# Substitutions in a minibinder against an archaeal PadR-like regulator

The target was a PadR-like family transcriptional regulator from Archaea.

Target sequence: MSQLPRELKKGLIELSILGILSRGRKYGLEIIKELDSLSNGFLKIKEGTLYPALHRMEARGLIESEWEIVESGIPRKYYKLTDEGIKKYEEGKKIWKVMVESMNNILGENDE

Starting binder sequence: GDESYVERIAAAAKNPKQRAEFLRLYNLQKQNEPDLTPEQREALALVIEKALRRIAADPGSGLSEDEVDAAIQFVYDGNLAKAEEFIRRRRAAQ

Structure prediction before any mutation:
């Protein structure tokens, strides 16, 4: 089974992270688990892929993070969308809709 | 920080090549942090993350999934000393 090309996977991962965070703040392990679950394994990634992506998104002002001490003293770093992140997510959803419709037309996968 | 911590990470490396690369990058970051490129910082963090997961896979480590994740997040923040201190304190508290 061929793997999704890396450049396409990177773009899907960023929009996917925005989508997960649009539903509330999450910590890293939560994001990994939700990516895997919601994609039925298609977007199963590890911390080595996730955390560099989160760092780049935070540097671009799309997300922000906060440390929180949870029960039993374990620190967790939670991420949430900034206002710019919300705008980027909404834009990304619109573009995704156009892409899906366009590709369905090209590939002959229309509902008729 | 602690040479025991660095030796544990190095010993958990998958092979001698990964061990050597970890030690090289770790020493560069320790001595010349402003000189590391973003790519080198990510490579160092990745090696440490994988080593921490191998250490935690040993049931005798006494580290939970959440504790390992917290330490890995400190590593990706570039705070190796905080990751080491956190692991040390959690093990002492068990």
């Amino acid at each position: 089974m061929s793997q999704l090309p890396r450049e396409l996977k990177k773009g899907l991962i960023e929009l996917s992270i925005l989508g997960i965070l649009s539903r509330g703040r999450k910590y890293g392990l939560e994001i990994i688990k939700e990516l895997d679950s919601l994609s039925n394994g298609f977007l199963k990634i590890k911390e080595g892929t996730l955390y560099p992506a989160l760092h780049r998104m935070e540097a671009r002002g799309l997300i922000e993070s906060e440390w929180e001490i949870v029960e039993s003293g374990i620190p967790r770093k939670y991420y949430k969308l900034t206002d710019e992140g919300i705008k980027k997510y909404e834009e990304g959803k619109k573009i995704w809709k156009v892409m899906v419709e366009s590709m369905n037309n090209i590939l002959g996968e229309n509902d008729e | 920080g602690d040479e025991s911590y660095v030796e544990r990470i190095a010993a958990a490396a998958k092979n001698p090549k990964q061990r050597a690369e970890f030690l090289r990058l770790y020493n560069l970051q320790k001595q010349n942090e402003p000189d590391l490129t973003p790519e080198q910082r990510e490579a160092l963090a990745l090696v440490i993350e994988k080593a921490l997961r191998r250490i935690a896979a040993d049931p005798g480590s006494g580290l939970s999934e959440d504790e390992v994740d917290a330490a890995i997040q400190f590593v990706y923040d570039g705070n190796l000393a905080k990751a080491e201190e956190f692991i040390r304190r959690r093990r002492a508290a068990q």

All structures and binding outcomes here were computed, and none was checked by experiment.

## Step 1: D69S, Q73W, F74M

With D69S, Q73W and F74M in binder helix 4, predicted affinity was far higher, and this variant became the working design. Binder Gln73 had touched target Tyr51, Trp67 and Lys77. The larger tryptophan kept these, reached Gly28, Glu47, Leu50 and Leu54, and hydrogen-bonded to Tyr79. Binder Ser69 traded aspartate's hydrogen bond to target Tyr51 for one to Glu47 and a contact with Leu29. Binder Met74, like the phenylalanine, lay against target Trp67 and Pro75. Filling a largely aromatic and aliphatic pocket probably helped, though no substitution was tested alone.

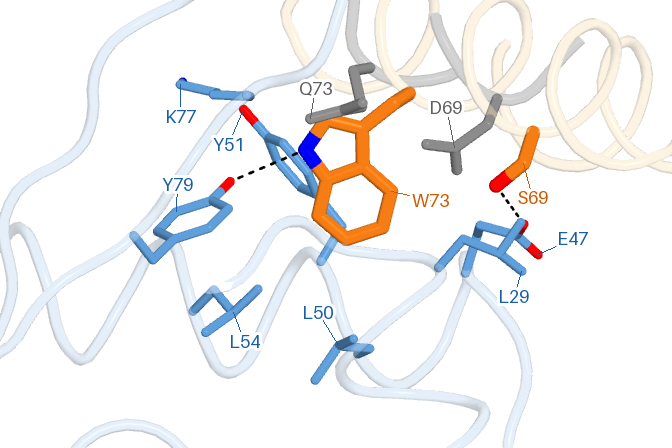
Q73W and D69S, with old side chains gray, new ones orange, and target residues including Leu29, Glu47, Tyr51 and Tyr79 blue. Only one of the repeated predictions is pictured each time, with dashes for its possible hydrogen bonds; the text follows the consensus of the predictions, so the two can differ.

## Step 2: E49W, S69P

E49W and S69P gave much lower predicted affinity and were dropped. Binder Glu49, in helix 3, had sat near the like charge of target Glu47, to which binder Ser69 hydrogen-bonded. The variant could not be placed reliably, so its contacts were unknown. Proline lacks serine's hydroxyl and may also have distorted helix 4.

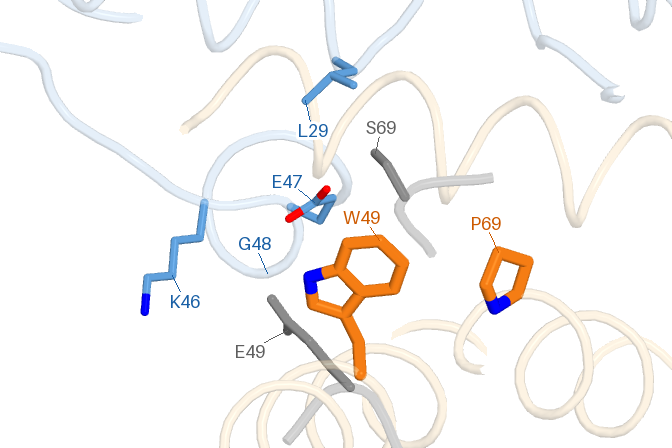
E49W and S69P laid onto the earlier pose, near target Leu29, Lys46, Glu47 and Gly48.

## Step 3: E65N, S69A, F86K

Predicted affinity fell sharply with E65N, S69A and F86K, and the working design stood. No dependable complex emerged. The binder lost the charge that paired Glu65 with target Lys33, the Ser69 hydroxyl, and the helix 5 ring that had rested on target Ile74 and Pro75. Any of these could have mattered.

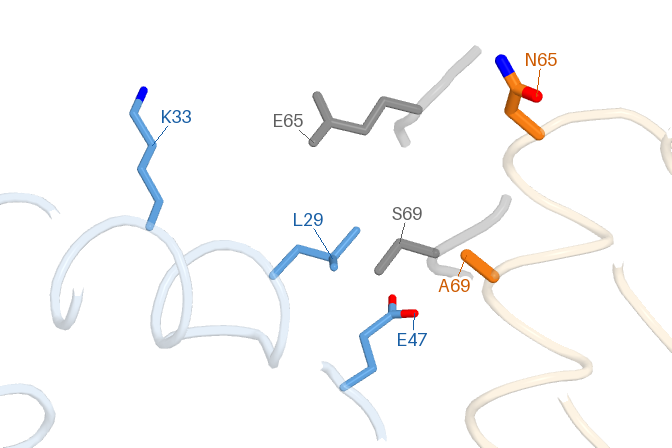
S69A and E65N beside target Leu29, Lys33 and Glu47.

## Step 4: W73D, F86Y

W73D with F86Y lowered predicted affinity and was not kept. Binder Asp73 hydrogen-bonded to target Tyr51 and touched Trp67, but gave up the rest of the tryptophan's pocket, a likely cause of the decline. Binder Tyr86 retained target Pro75 and lost Ile74.

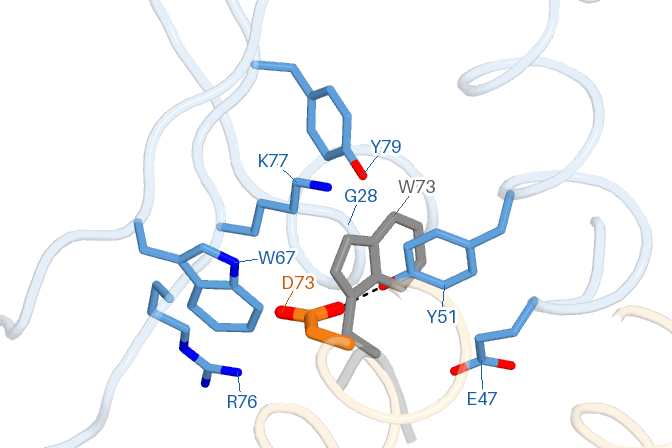
W73D among target residues including Tyr51, Trp67, Lys77 and Tyr79.

## Step 5: M74I, F86H

After M74I and F86H, predicted affinity was far lower, and both were discarded. Binder Met74 and Phe86 had each leaned on target Pro75, whereas the variant's position was uncertain. A β-branched isoleucine or a more polar histidine may have fitted that nonpolar surface poorly.

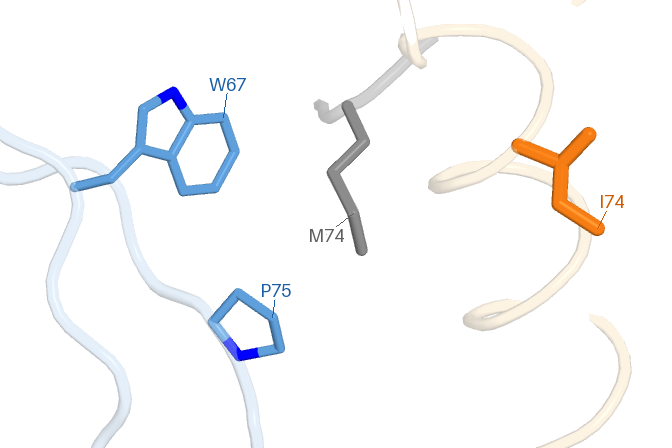
M74I overlaid on the earlier pose, with target Trp67 and Pro75.

## Step 6: E65K, Y76F, F86N

The combination of E65K, Y76F and F86N had much lower predicted affinity and was set aside. No binding mode was resolved. Binder Lys65 could have repelled target Lys33, and Asn86 removed a nonpolar ring. Binder Tyr76, in helix 4, had lain against target Glu47, Gly48 and Tyr51; phenylalanine removed only its hydroxyl.

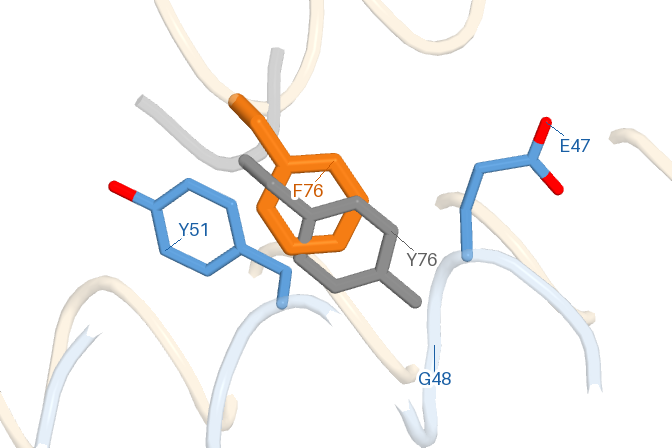
Y76F superimposed on the earlier pose, near target Glu47, Gly48 and Tyr51.

## Step 7: E65R, M74L, Y76F

E65R, M74L and Y76F left predicted affinity far below that of the working design, which was retained. The new contacts could not be established. Binder position 65 again put a positive charge where target Lys33 had met an acid, and Leu74 may have adapted less readily than methionine to target Trp67 and Pro75.

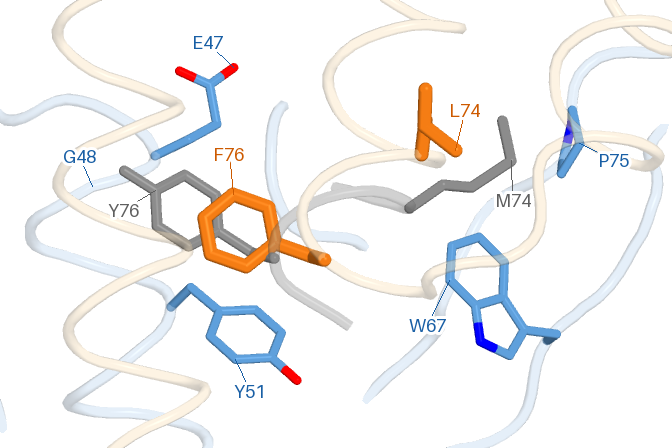
M74L and Y76F laid onto the earlier pose, with target Glu47, Gly48, Tyr51, Trp67 and Pro75.

## Step 8: I72M, D77S

Predicted affinity was much lower with I72M and D77S, so neither was adopted. Binder Ile72, in helix 4, had touched target Glu47. Binder Asp77, in the following loop, had hydrogen-bonded to target Tyr51 and Trp67 and formed a salt bridge with Lys77. The variant had no clear placement, possibly because neutral serine could not sustain that network.

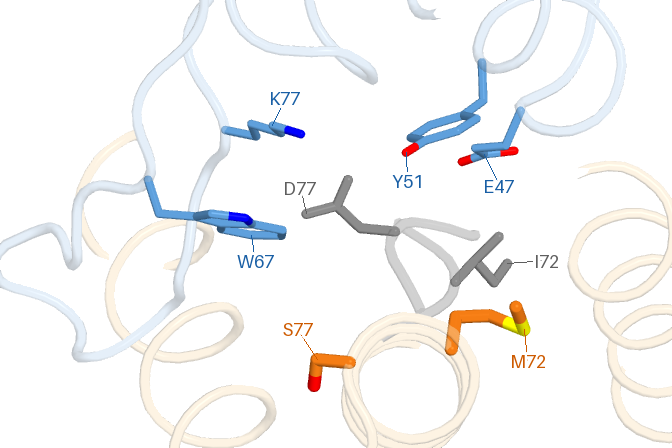
D77S and I72M overlaid on the earlier pose, beside target Glu47, Tyr51, Trp67 and Lys77.

## Step 9: S69Q, W73Q

S69Q and W73Q cut predicted affinity steeply and were rejected. Binder Gln69 kept the serine's partners. Binder Gln73 hydrogen-bonded to target Tyr79 and the Lys77 backbone but no longer reached Gly28, Glu47, Leu50 or Leu54. The salt bridge from binder Glu65 to target Lys33 also disappeared. Hydrogen bonds apparently did not replace the indole's bulk.

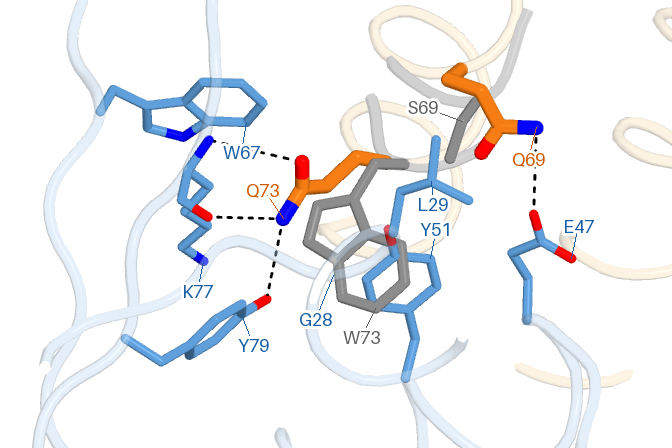
W73Q and S69Q with target residues including Leu29, Glu47, Tyr51, Lys77 and Tyr79.

## Step 10: E49Q, E67Q, Y76R

With E49Q, E67Q and Y76R, predicted affinity was far lower, leaving the working design unchanged. No trustworthy arrangement was found. The glutamines neutralized binder acids near target Glu47 and Ile74, respectively, while binder Arg76 replaced a ring that had lain against target Tyr51. Any relief of repulsion from target Glu47 was evidently not enough.

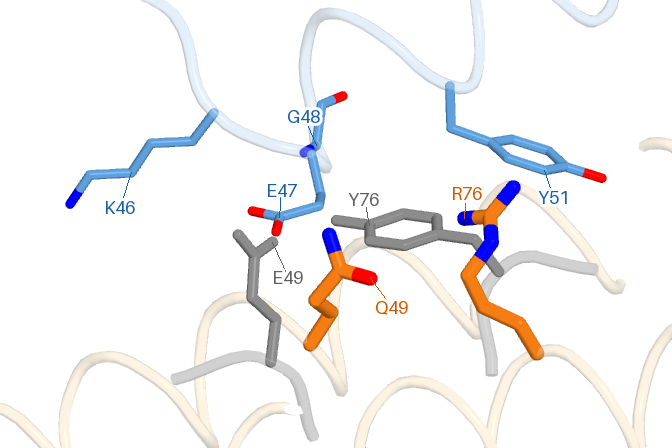
Y76R and E49Q superimposed on the earlier pose, near target Lys46, Glu47, Gly48 and Tyr51.

## Step 11: L46F, D66E

L46F and D66E raised predicted affinity, and both entered the working design. In helix 4, binder Glu66 kept aspartate's salt bridge to target Arg76 and contact with Ile74, and also reached Tyr27 and Leu29. Its extra methylene plausibly added packing while preserving the charge. Binder position 46, in helix 3, had no consistent target contact before or after, though an indirect contribution remained possible.

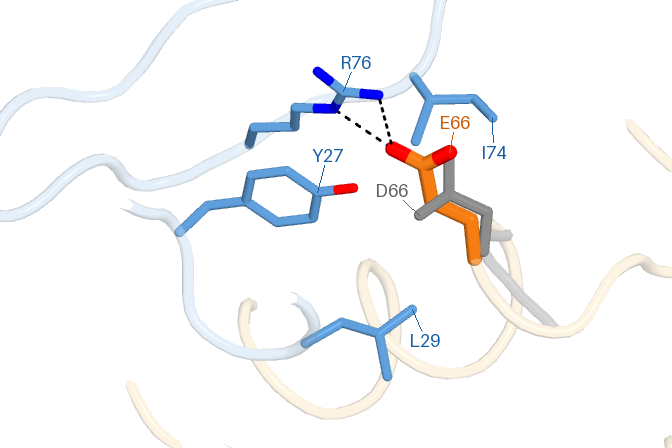
D66E with target Tyr27, Leu29, Ile74 and Arg76.

## Step 12: M74F, D77V

M74F and D77V brought much lower predicted affinity than the new working design and were dropped. The modelled complex was unreliable. Phenylalanine at binder position 74 had contacted the target in the starting design, so the likelier cause was Val77, which could neither pair with target Lys77 nor make aspartate's hydrogen bonds.

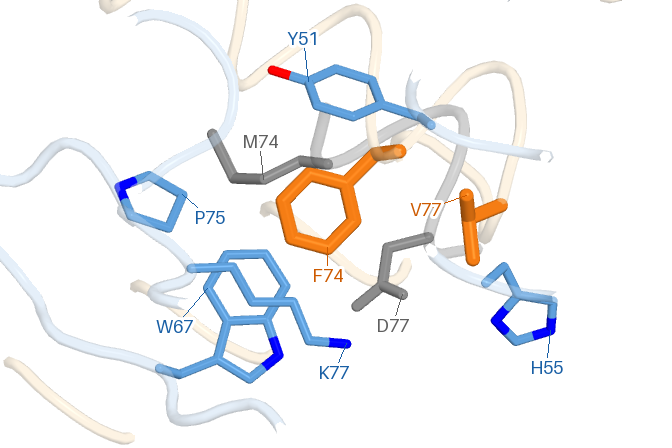
D77V and M74F near target Tyr51, His55, Trp67, Pro75 and Lys77.

## Step 13: S69A, Y76A, R90Q

Predicted affinity dropped greatly with S69A, Y76A and R90Q, and none was kept. The alanines removed a hydroxyl bonded to target Glu47 and a ring resting on target Glu47, Gly48 and Tyr51. Binder Arg90, in helix 5, had hydrogen-bonded to the backbone of target Ser72. The variant's contacts were unresolved, and the three effects could not be separated.

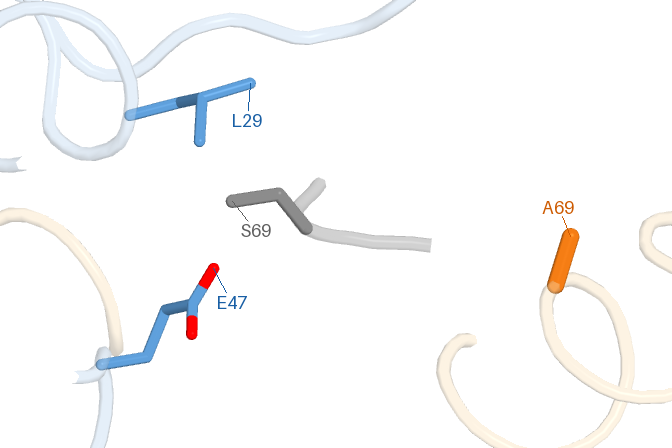
S69A laid onto the earlier pose, beside target Leu29 and Glu47.

## Step 14: R53L, E66M, W73Y

For R53L, E66M and W73Y, predicted affinity was far lower, and the working design stood. No convincing placement emerged. Nonpolar side chains could not form the salt bridges from binder Arg53, in helix 3, to target Glu47 or from binder Glu66 to target Arg76. Tyrosine may also have underfilled the tryptophan's pocket.

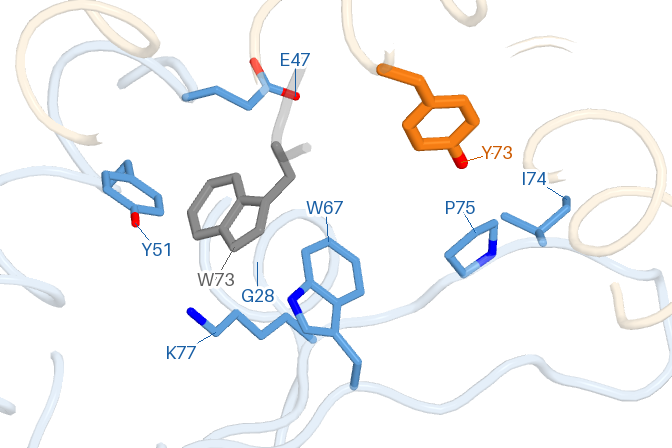
W73Y overlaid on the earlier pose, among target residues including Glu47, Tyr51, Trp67 and Lys77.

## Step 15: D77K, R90A

D77K and R90A made predicted affinity much lower and were discarded. The binding geometry was uncertain, but binder Lys77 would probably have repelled the target's own Lys77, formerly a salt-bridge partner. Binder Ala90 also lacked the side chain that had reached target Ser72.

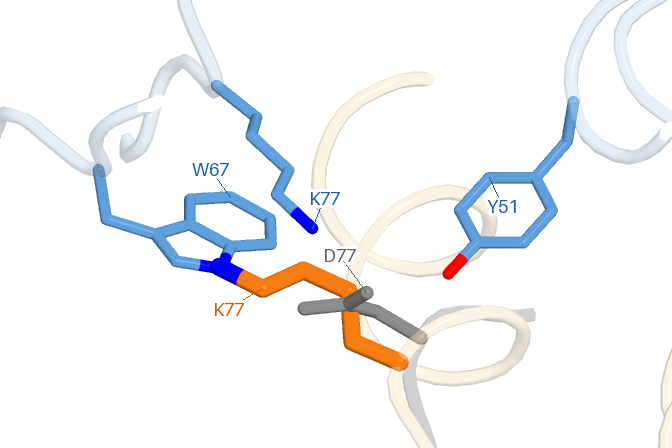
D77K superimposed on the earlier pose, with target Tyr51, Trp67 and Lys77.

## Step 16: E3R, P34T, W73Q

E3R, P34T and W73Q together gave far lower predicted affinity and were not carried forward. Binder positions 3, in a loop, and 34, in helix 2, made no lasting target contact in either form. Binder Gln73 lost the same pocket contacts as in step 9, and binder Glu66 slipped off target Leu29. The repeated pattern suggested that losing tryptophan was the main cost.

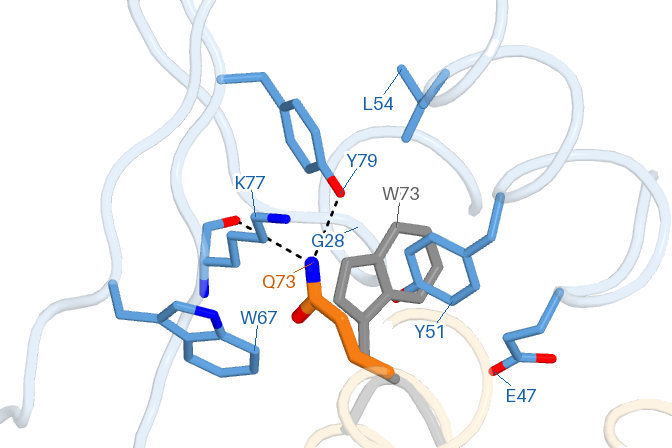
W73Q among target residues including Tyr51, Leu54, Trp67 and Tyr79.

## Step 17: Q29M, V47P

Predicted affinity was higher with Q29M and V47P, which joined the working design. Neither binder position, in helices 2 and 3 respectively, consistently touched the target before or after. Elsewhere, binder Tyr5 and Ala70 gained contact with target Pro75, and binder Glu66 hydrogen-bonded to target Tyr27. Binder Phe86 left target Ile74 and Pro75, and binder Arg90 lost its bond to target Ser72. The helices may have resettled, but direct contacts did not explain the gain.

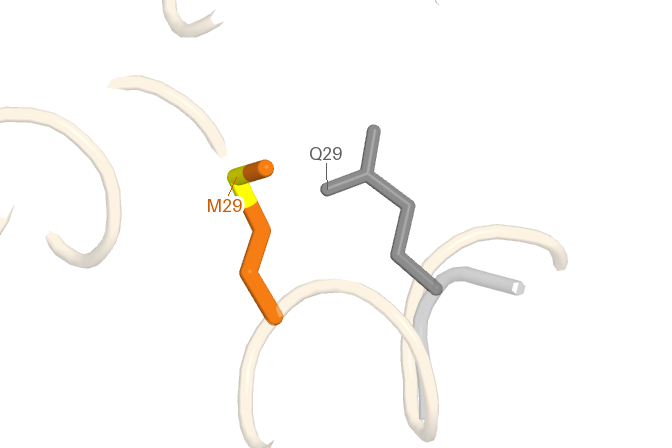
Q29M with the old binder laid onto the new pose and no target residue near enough to draw.

## Step 18: W73A, D77Y

W73A and D77Y sharply lowered predicted affinity and were rejected. Binder Ala73 touched only target Tyr51. Binder Tyr77 met target His55, Lys77 and Tyr79 and hydrogen-bonded to Glu58, but lost aspartate's salt bridge and hydrogen bonds. The new contacts apparently could not offset those losses and a vacated pocket.

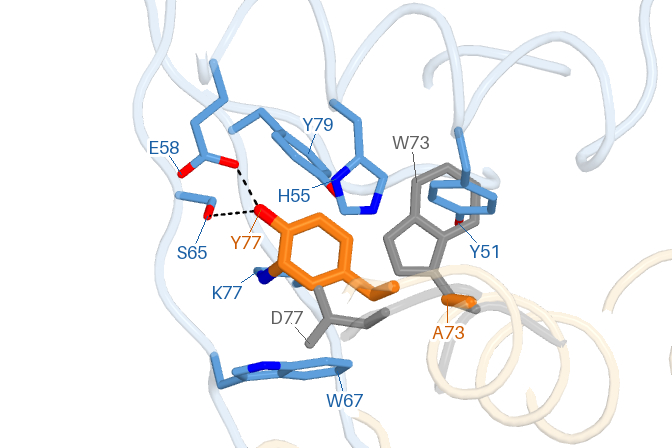
D77Y and W73A with target residues including Tyr51, His55, Glu58, Lys77 and Tyr79.

## Step 19: E65K, S69T, Y76F

With E65K, S69T and Y76F, predicted affinity was much lower, and the working design was retained. The variant could not be positioned with confidence. Binder Thr69 kept a hydroxyl but added a branch near target Leu29 and Glu47. As in steps 6 and 7, charge reversal opposite target Lys33 came with Y76F, so their effects remained entangled.

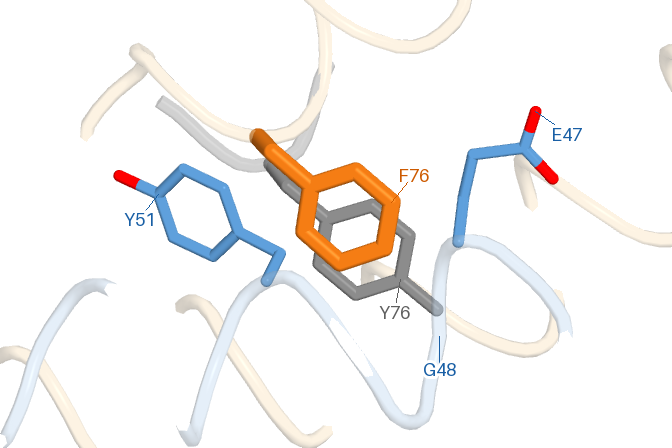
Y76F laid onto the earlier pose, beside target Glu47, Gly48 and Tyr51.

## What the predictions favored

The best design came from step 17 and carried Q29M, L46F, V47P, D66E, D69S, Q73W and F74M. Its predicted affinity was far higher than the starting design's, and its interface was modelled with confidence.

Final binder sequence: GDESYVERIAAAAKNPKQRAEFLRLYNLMKQNEPDLTPEQREALAFPIEKALRRIAADPGSGLSEEEVSAAIWMVYDGNLAKAEEFIRRRRAAQ

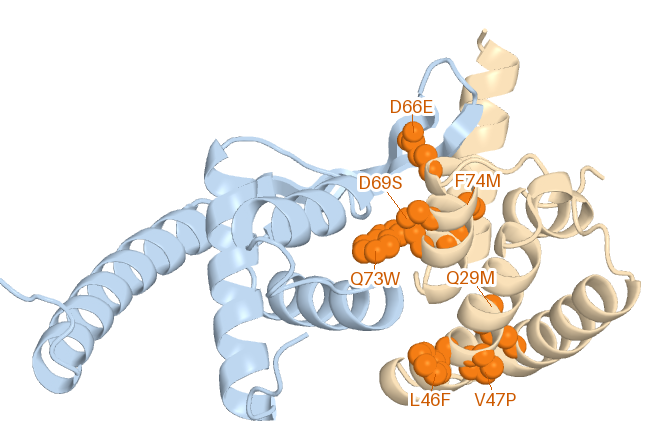
The whole final complex, with the target pale blue, the binder pale orange, and side chains that differ from the start as orange spheres.

The predictions favored an interface carried by binder helix 4, with Trp73 in the pocket lined by target Leu50, Tyr51, Leu54, Trp67 and Tyr79. Around it, binder Glu65, Glu66 and Asp77 paired with target Lys33, Arg76 and Lys77, respectively, and binder Arg53 with target Glu47. The favored binder also had a small hydroxyl side chain at 69 for target Glu47, a flexible methionine at 74 for target Trp67 and Pro75, and a tyrosine at 76 against target Gly48 and Tyr51.

The predictions argued against smaller residues at binder position 73, loss or reversal of the negative charges at 65 and 77, and polar replacements for Phe86. Because substitutions always came in groups, these preferences were inferences, best supported for tryptophan at 73.